A proline on a helix of the target, a DUF1858 domain-containing protein from Bacteroidota, lay at the centre of the site covered by the starting nanobody. All structures and binding effects described here were computed, and none was measured.

Target sequence: MILPEITEDMLVADLVAAYPFSVAFLASRNLHCIICGEPVWGTVEELARDKHFTGDQISEMIHELKSEADKGST

Starting nanobody sequence: QVQLVESGGGLVQAGGSLRLSCAASGFTISNAAAWWYRQAPGKEREWVAAINGGGGYTWYADSVKGRFTISRDNAKNTVYLQMNSLKPEDTAVYYCNVLKRLGPGLYENYWGQGTQVTVSA

Co-folded model of the target and the binder:
């Protein structure tokens, strides 16, 4: 199975479909990717910039997402 | 007809166990991500657990880690939540959510109607 690389340019729906933990991860940062029960349209960067994240904040968040996605085996 | 149906809820004493089922009909859950959420009276809905489409990775809210296990059986078209060491604060309606990716920008998103879990002291 091949999982997509986590990038700021990926669609939010692609992110959550491949890495379902990301729904809660984003919500904890006030980035709500499910509205009225439906995934939002747009990229991770677009969602973050709508909430006034800077480029540096987005880069840090992507790094943290990748780190969380890699957590698992001892 | 197309639906997700949760079952397995009920009344249980603290320290007990329940297994919730989320059965899909009218579509297949193979390769679709799935979540369990819960909502207690007067509170916002909160995430509980998630499983990826392949079933190899699972994630849990801190409040349930070590007690709850999400799993899937694609042959039975069903997602499960095994709940052990139940506490009164686990009392809630539990909802199943499935997101199926059909292609770029093309998704099917499904919610169940919920099943009540009540944990008595």
């Amino acid at each position: 199975m091949i999982l997509p690389e986590i990038t700021e340019d990926m669609l939010v729906a692609d992110l959550v479909a491949a890495y379902p933990f990301s729904v809660a991860f984003l919500a904890s940062r006030n980035l709500h990717c499910i509205i009225c029960g439906e995934p939002v349209w747009g990229t991770v960067e677009e969602l973050a910039r709508d909430k006034h994240f800077t480029g540096d904040q987005i880069s840090e968040m992507i790094h943290e997402l990748k780190s969380e996605a890699d957590k698992g085996s001892t | 007809q197309v639906q997700l149906v949760e079952s397995g809820g009920g009344l249980v004493q603290a320290g007990g166990s329940l297994r919730l089922s989320c059965a899909a009909s009218g579509f297949t859950i193979s390769n679709a991500a799935a979540w369990w959420y819960r909502q207690a009276p007067g509170k916002e809905r909160e995430w509980v657990a998630a499983i990826n489409g392949g079933g190899g990775y699972t994630w849990y809210a801190d409040s349930v880690k070590g007690r709850f296990t999400i799993s899937r059986d694609n042959a039975k078209n069903t997602v499960y939540l095994q709940m052990n060491s139940l506490k009164p604060e686990d009392t809630a309606v539990y909802y199943c959510n499935v997101l199926k990716r059909l292609g770029p920008g093309l998704y099917e998103n499904y919610w169940g109607q919920g099943t009540q879990v009540t944990v008595s002291a």

That proline, target Pro20, was surrounded by binder Ala33 and Trp35 from CDR1 and Ala50, Asn52 and Trp59 from CDR2. The binder's CDR3 reached target Asp14 and the loop bearing Gly37 and Pro39. Each trial applied one or more swaps to the baseline, the best design up to that point.

## Trial 1: Trp59Met

The Trp59Met substitution greatly reduced predicted affinity for the target. The CDR2 tryptophan had rested against target Pro20 and Phe21, and the variant could not be placed reliably. A flexible methionine probably could not replace the broad aromatic face offered to those rings.

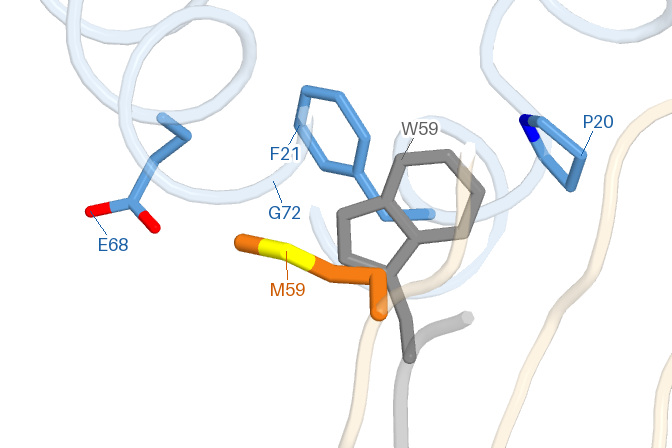
Binder Trp59Met is shown near target Pro20 and Phe21, with the old side chain gray, the new one orange and target residues blue. Dashes in these pictures mark polar contacts in a single prediction; only those that persist from model to model count as bonds in the text.

## Trial 2: Leu99Pro

Per the model, binding after Leu99Pro moved sharply downward from the baseline. This CDR3 leucine had contacted target Ala17 and Pro39, and no dependable complex emerged with proline. Proline has less reach and restricts the backbone, so it may have both removed contact and distorted the loop.

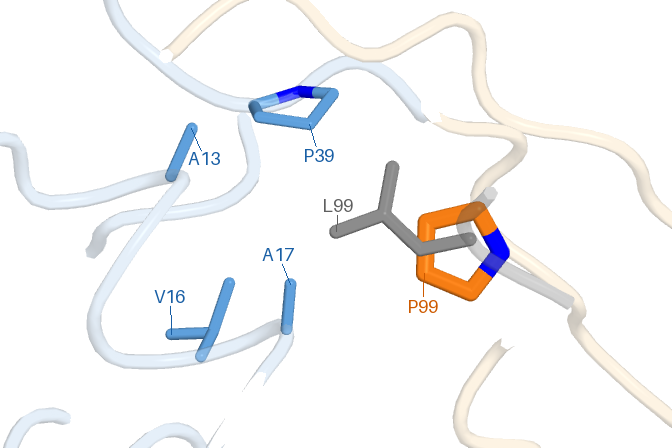
Binder Leu99Pro is overlaid on the baseline pose near target Ala17 and Pro39.

## Trial 3: Gly105Ser/Tyr107Asp

Gly105Ser/Tyr107Asp was flagged for a large predicted loss of affinity. In CDR3, Gly105 had only grazed target Leu11 and Trp41, whereas Tyr107 had lain against target Ala13 and Asp14 and hydrogen-bonded to the latter. The variant's binding mode was uncertain. An aspartate could be repelled by Asp14, but the effects of the two swaps were not separated.

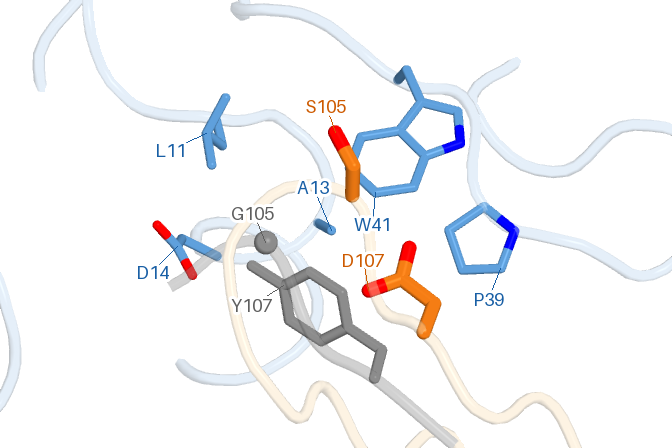
Binder Gly105Ser/Tyr107Asp is overlaid on the baseline pose near target Leu11, Ala13, Asp14 and Trp41.

## Trial 4: Trp59Gly

Trp59Gly was computed to give what was probably a much worse binder. The swap removed the side chain covering target Pro20 and Phe21 and left no well-defined complex. Together with the methionine result, this suggested that the position depended on a large, flat ring.

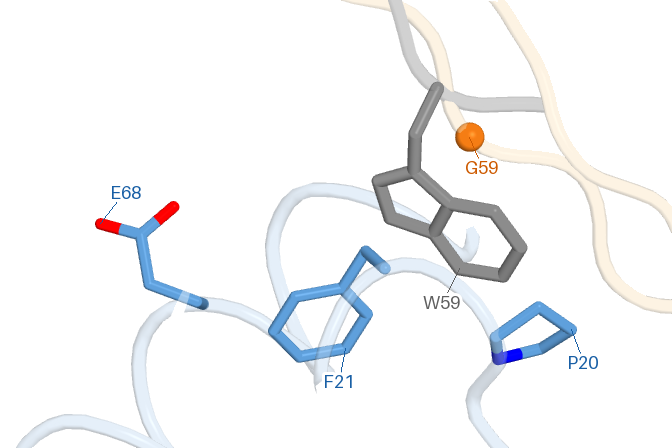
Binder Trp59Gly is shown with target Pro20, Phe21 and Glu68.

## Trial 5: Ala50Leu

When Ala50Leu was introduced into the baseline, predicted binding declined steeply. The CDR2 alanine had placed its methyl group against target Pro20, and the leucine variant found no convincing fit. The space beside the proline was probably too tight for the larger side chain.

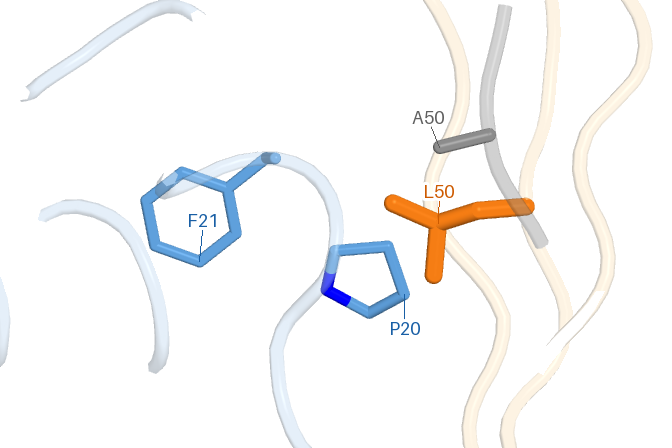
Binder Ala50Leu is shown with target Pro20 and Phe21.

## Trial 6: Asn109His

The Asn109His substitution enhanced predicted affinity and was carried forward. The CDR3 asparagine had hydrogen-bonded to the backbone of target Gly37. Histidine bonded to that backbone through its own and also leaned on target Ile34.

The binder shifted as well, bringing its Trp47, Tyr57 and Trp59 against target Phe21, Leu3 and Tyr19, respectively. Binder Arg101 lost its salt bridge to target Asp14, and binder Trp111 lost its hold on Gly37. The added nonpolar contact may have outweighed these losses.

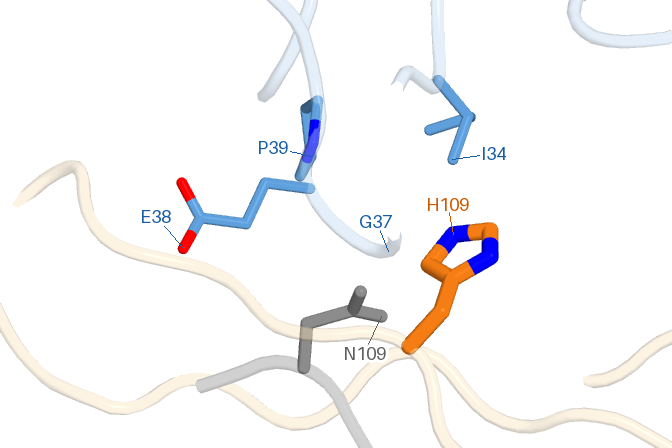
Binder Asn109His is shown with target Ile34, Gly37, Glu38 and Pro39.

## Trial 7: Gly56Tyr

Modelled binding after Gly56Tyr moved downward relative to the new baseline. The CDR2 glycine had only brushed target Ser73, whereas tyrosine contacted target Met1 and made a main-chain hydrogen bond with Thr74. The salt bridge from binder Arg101 to target Asp14 also returned. These added contacts did not explain the decline.

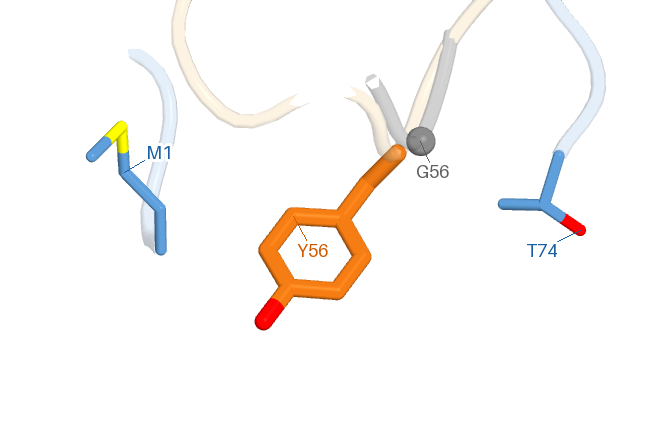
Binder Gly56Tyr is shown with target Met1 and Thr74.

## Trial 8: Asn52Trp

For Asn52Trp, the prediction pointed to a large affinity loss. In the baseline, this CDR2 asparagine lightly touched target Met1, Leu3, Ala18 and Pro20. The variant could not be positioned with confidence, perhaps because an indole was too bulky to fit among those neighbours.

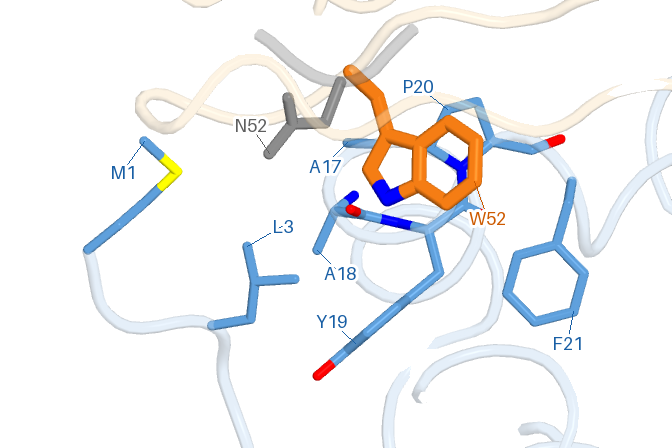
Binder Asn52Trp is overlaid on the baseline pose near target Met1, Leu3, Ala18 and Pro20.

## Trial 9: Thr58Trp

Thr58Trp probably made a worse binder, according to the computation. A main-chain hydrogen bond between this CDR2 residue and target Gly72 gave way to packing against target Ser73. A small polar serine presumably offered the indole too little surface to repay the lost bond.

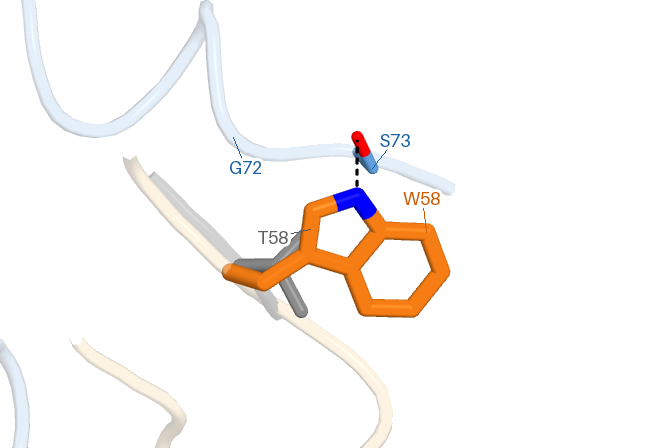
Binder Thr58Trp is shown with target Gly72 and Ser73.

## Trial 10: Gly105Val

When Gly105Val was introduced, predicted binding improved, and the swap joined His109 in the baseline. Glycine had made no lasting contact from this CDR3 position, but valine settled against target Trp41. Elsewhere, binder Tyr57 gained contact with target Thr74, and binder Tyr107 lost a hydrogen bond to target Asp14. Covering the indole with a compact hydrophobic group plausibly supplied the gain.

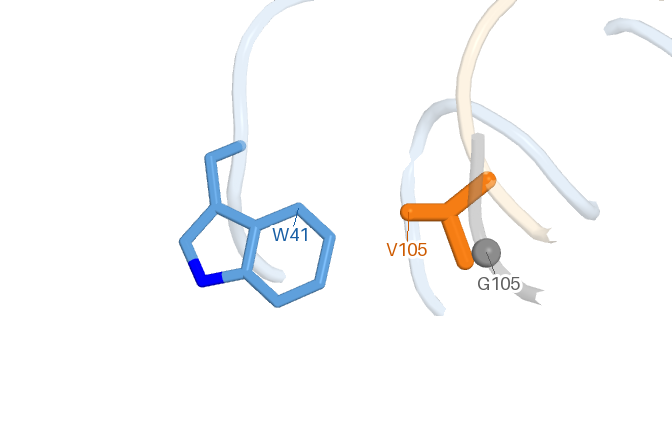
Binder Gly105Val is shown with target Trp41.

## Trial 11: Tyr57Lys

The Tyr57Lys substitution markedly reduced predicted affinity. The CDR2 tyrosine had lain against target Leu3 and Thr74, and the lysine variant had no trustworthy placement. A flexible, charged chain was probably a poor substitute for a ring beside the leucine.

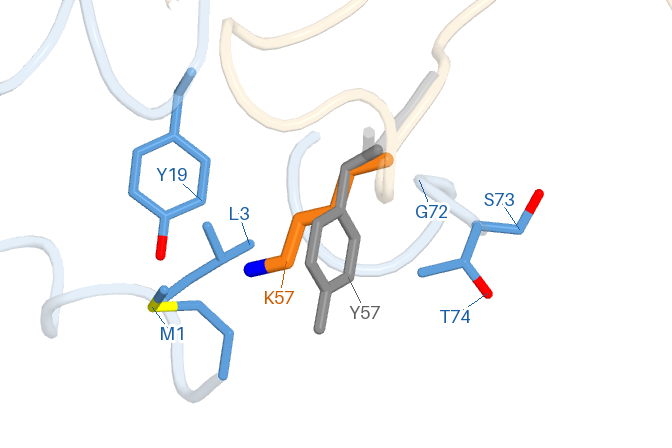
Binder Tyr57Lys is overlaid on the baseline pose near target Met1, Leu3 and Thr74.

## Trial 12: Gly56Ser

Per the model, binding after Gly56Ser fell far below the baseline. Both residues only skimmed target Ser73 and Thr74. Binder Asn52 lost contact with target Pro20, while binder Leu99 and His109 gained contacts with target Pro39 and Gly37, respectively. These mixed changes did not readily explain the loss. Since tyrosine also fared worse here, the CDR2 turn may have needed a backbone shape best suited to glycine.

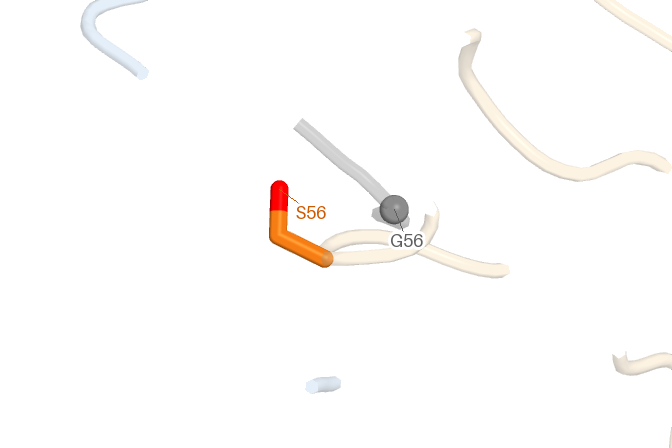
Binder Gly56Ser is shown with no target residue close enough to be drawn.

## Trial 13: Tyr57Asp

Tyr57Asp was flagged for a large loss in computed affinity. The tyrosine's packing against target Leu3 and Thr74 dwindled to marginal contact with Leu3 and Ser73, and binder Thr58 lost a hydrogen bond to the Ser73 backbone. Both charges had now fared badly here, suggesting that the missing ring mattered more than the sign of the charge.

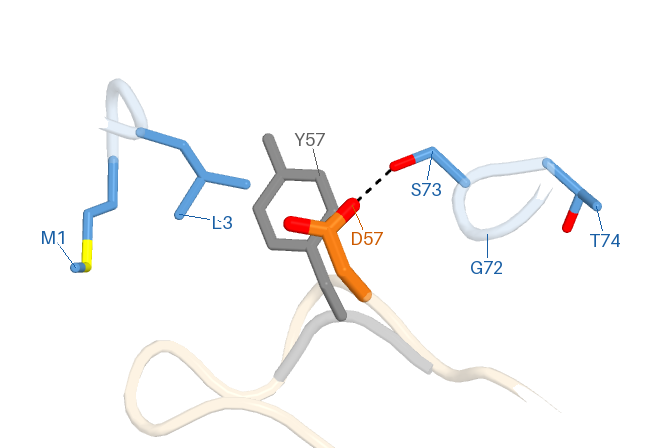
Binder Tyr57Asp is shown with target Leu3, Ser73 and Thr74.

## Trial 14: Leu99Tyr/His109Glu

Leu99Tyr/His109Glu was predicted to make a much worse binder. In the baseline CDR3, Leu99 just reached target Val16 and His109 rested on target Ile34, but the variant's contacts could not be assigned reliably. Crowding by tyrosine or a charge beside the isoleucine could have been responsible, although neither swap was tested alone.

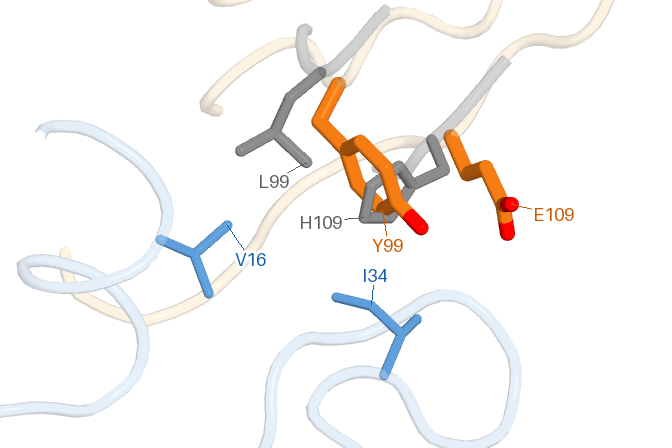
Binder Leu99Tyr/His109Glu is overlaid on the baseline pose near target Val16 and Ile34.

## Trial 15: His109Leu

When His109Leu was introduced, predicted binding held about steady, and the baseline kept histidine. Leucine preserved the contact with target Ile34, adding packing and a main-chain hydrogen bond at Gly37. Binder Ala33 and Leu99 gained contacts, but binder Trp35 parted from target Val16 and binder Thr58 lost a bond to target Ser73. These changes apparently cancelled.

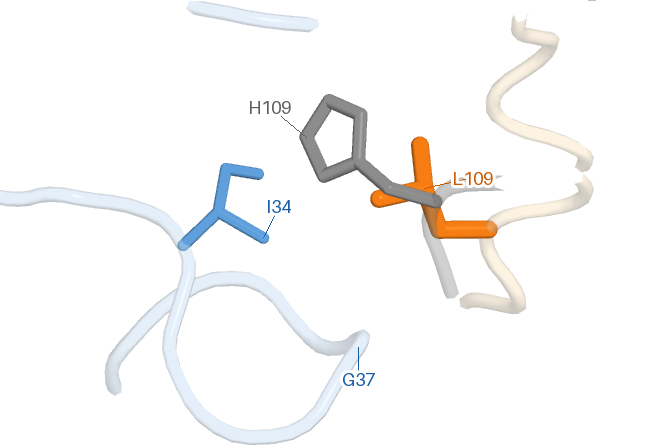
Binder His109Leu is shown with target Ile34 and Gly37.

## Trial 16: Ala33Val/His109Asn

The Ala33Val/His109Asn substitutions greatly enhanced predicted affinity, and both were kept. In CDR1, alanine had contacted target Pro20, whereas valine spanned both Ala17 and Pro20. The restored binder Asn109 gave up target Ile34 but lay against Gly37 and hydrogen-bonded to its backbone. Binder Arg101 regained its salt bridge to target Asp14, while binder Tyr107 left target Ala13. Valine may have filled spare room beside the proline, but the gain could not be assigned to either swap alone.

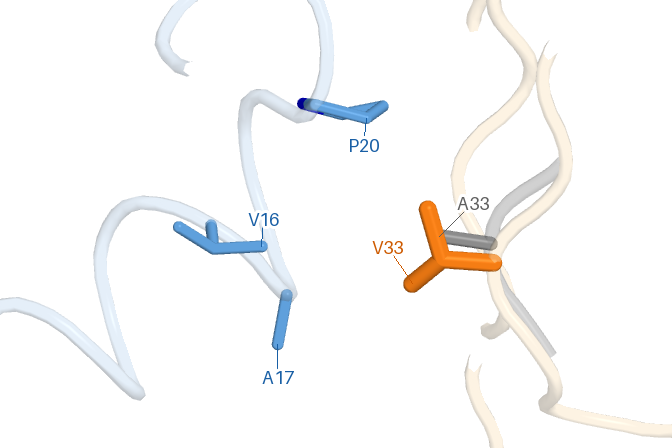
Binder Ala33Val is shown with target Val16, Ala17 and Pro20.

## Final design and target preferences

The best design overall differed from the start by Ala33Val/Gly105Val and was predicted to bind far better.

Final sequence: QVQLVESGGGLVQAGGSLRLSCAASGFTISNAVAWWYRQAPGKEREWVAAINGGGGYTWYADSVKGRFTISRDNAKNTVYLQMNSLKPEDTAVYYCNVLKRLGPVLYENYWGQGTQVTVSA

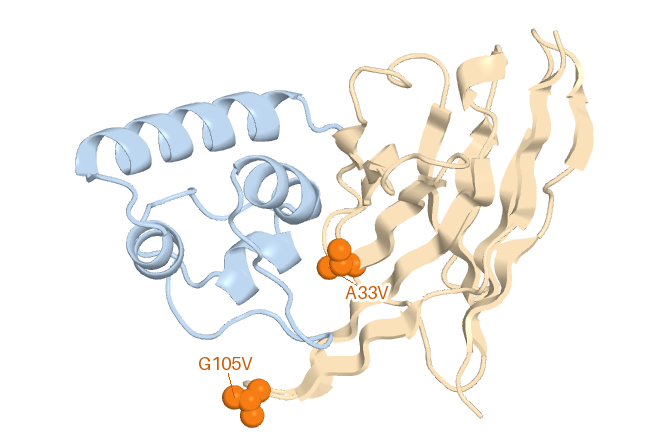
The final complex is shown with the target pale blue, the binder pale orange and the Ala33Val/Gly105Val side chains as orange spheres.

The predictions favored a close-fitting collar around target Pro20, with tryptophans at binder positions 35 and 59 and compact residues at 33, 50 and 52 (valine, alanine and asparagine). They also favored an aromatic binder Tyr57 beside target Leu3, a small hydrophobic binder Val105 on target Trp41, and binder Thr58 bonded to the backbone of the target's tail. Binder Leu99 on target Pro39 and binder Arg101 opposite target Asp14 extended the interface, although binder positions 35 and 101 were never varied. Binder position 109 was more permissive, accommodating asparagine, histidine or leucine beside the target's Gly37 loop.

In the binder, the predictions argued against shrinking Trp59, adding bulk at 50, 52 or 58, placing a charge at 57, introducing proline at 99, or replacing Gly56. Acidic residues at 107 and 109 were also suspect, though each was tried only alongside another swap.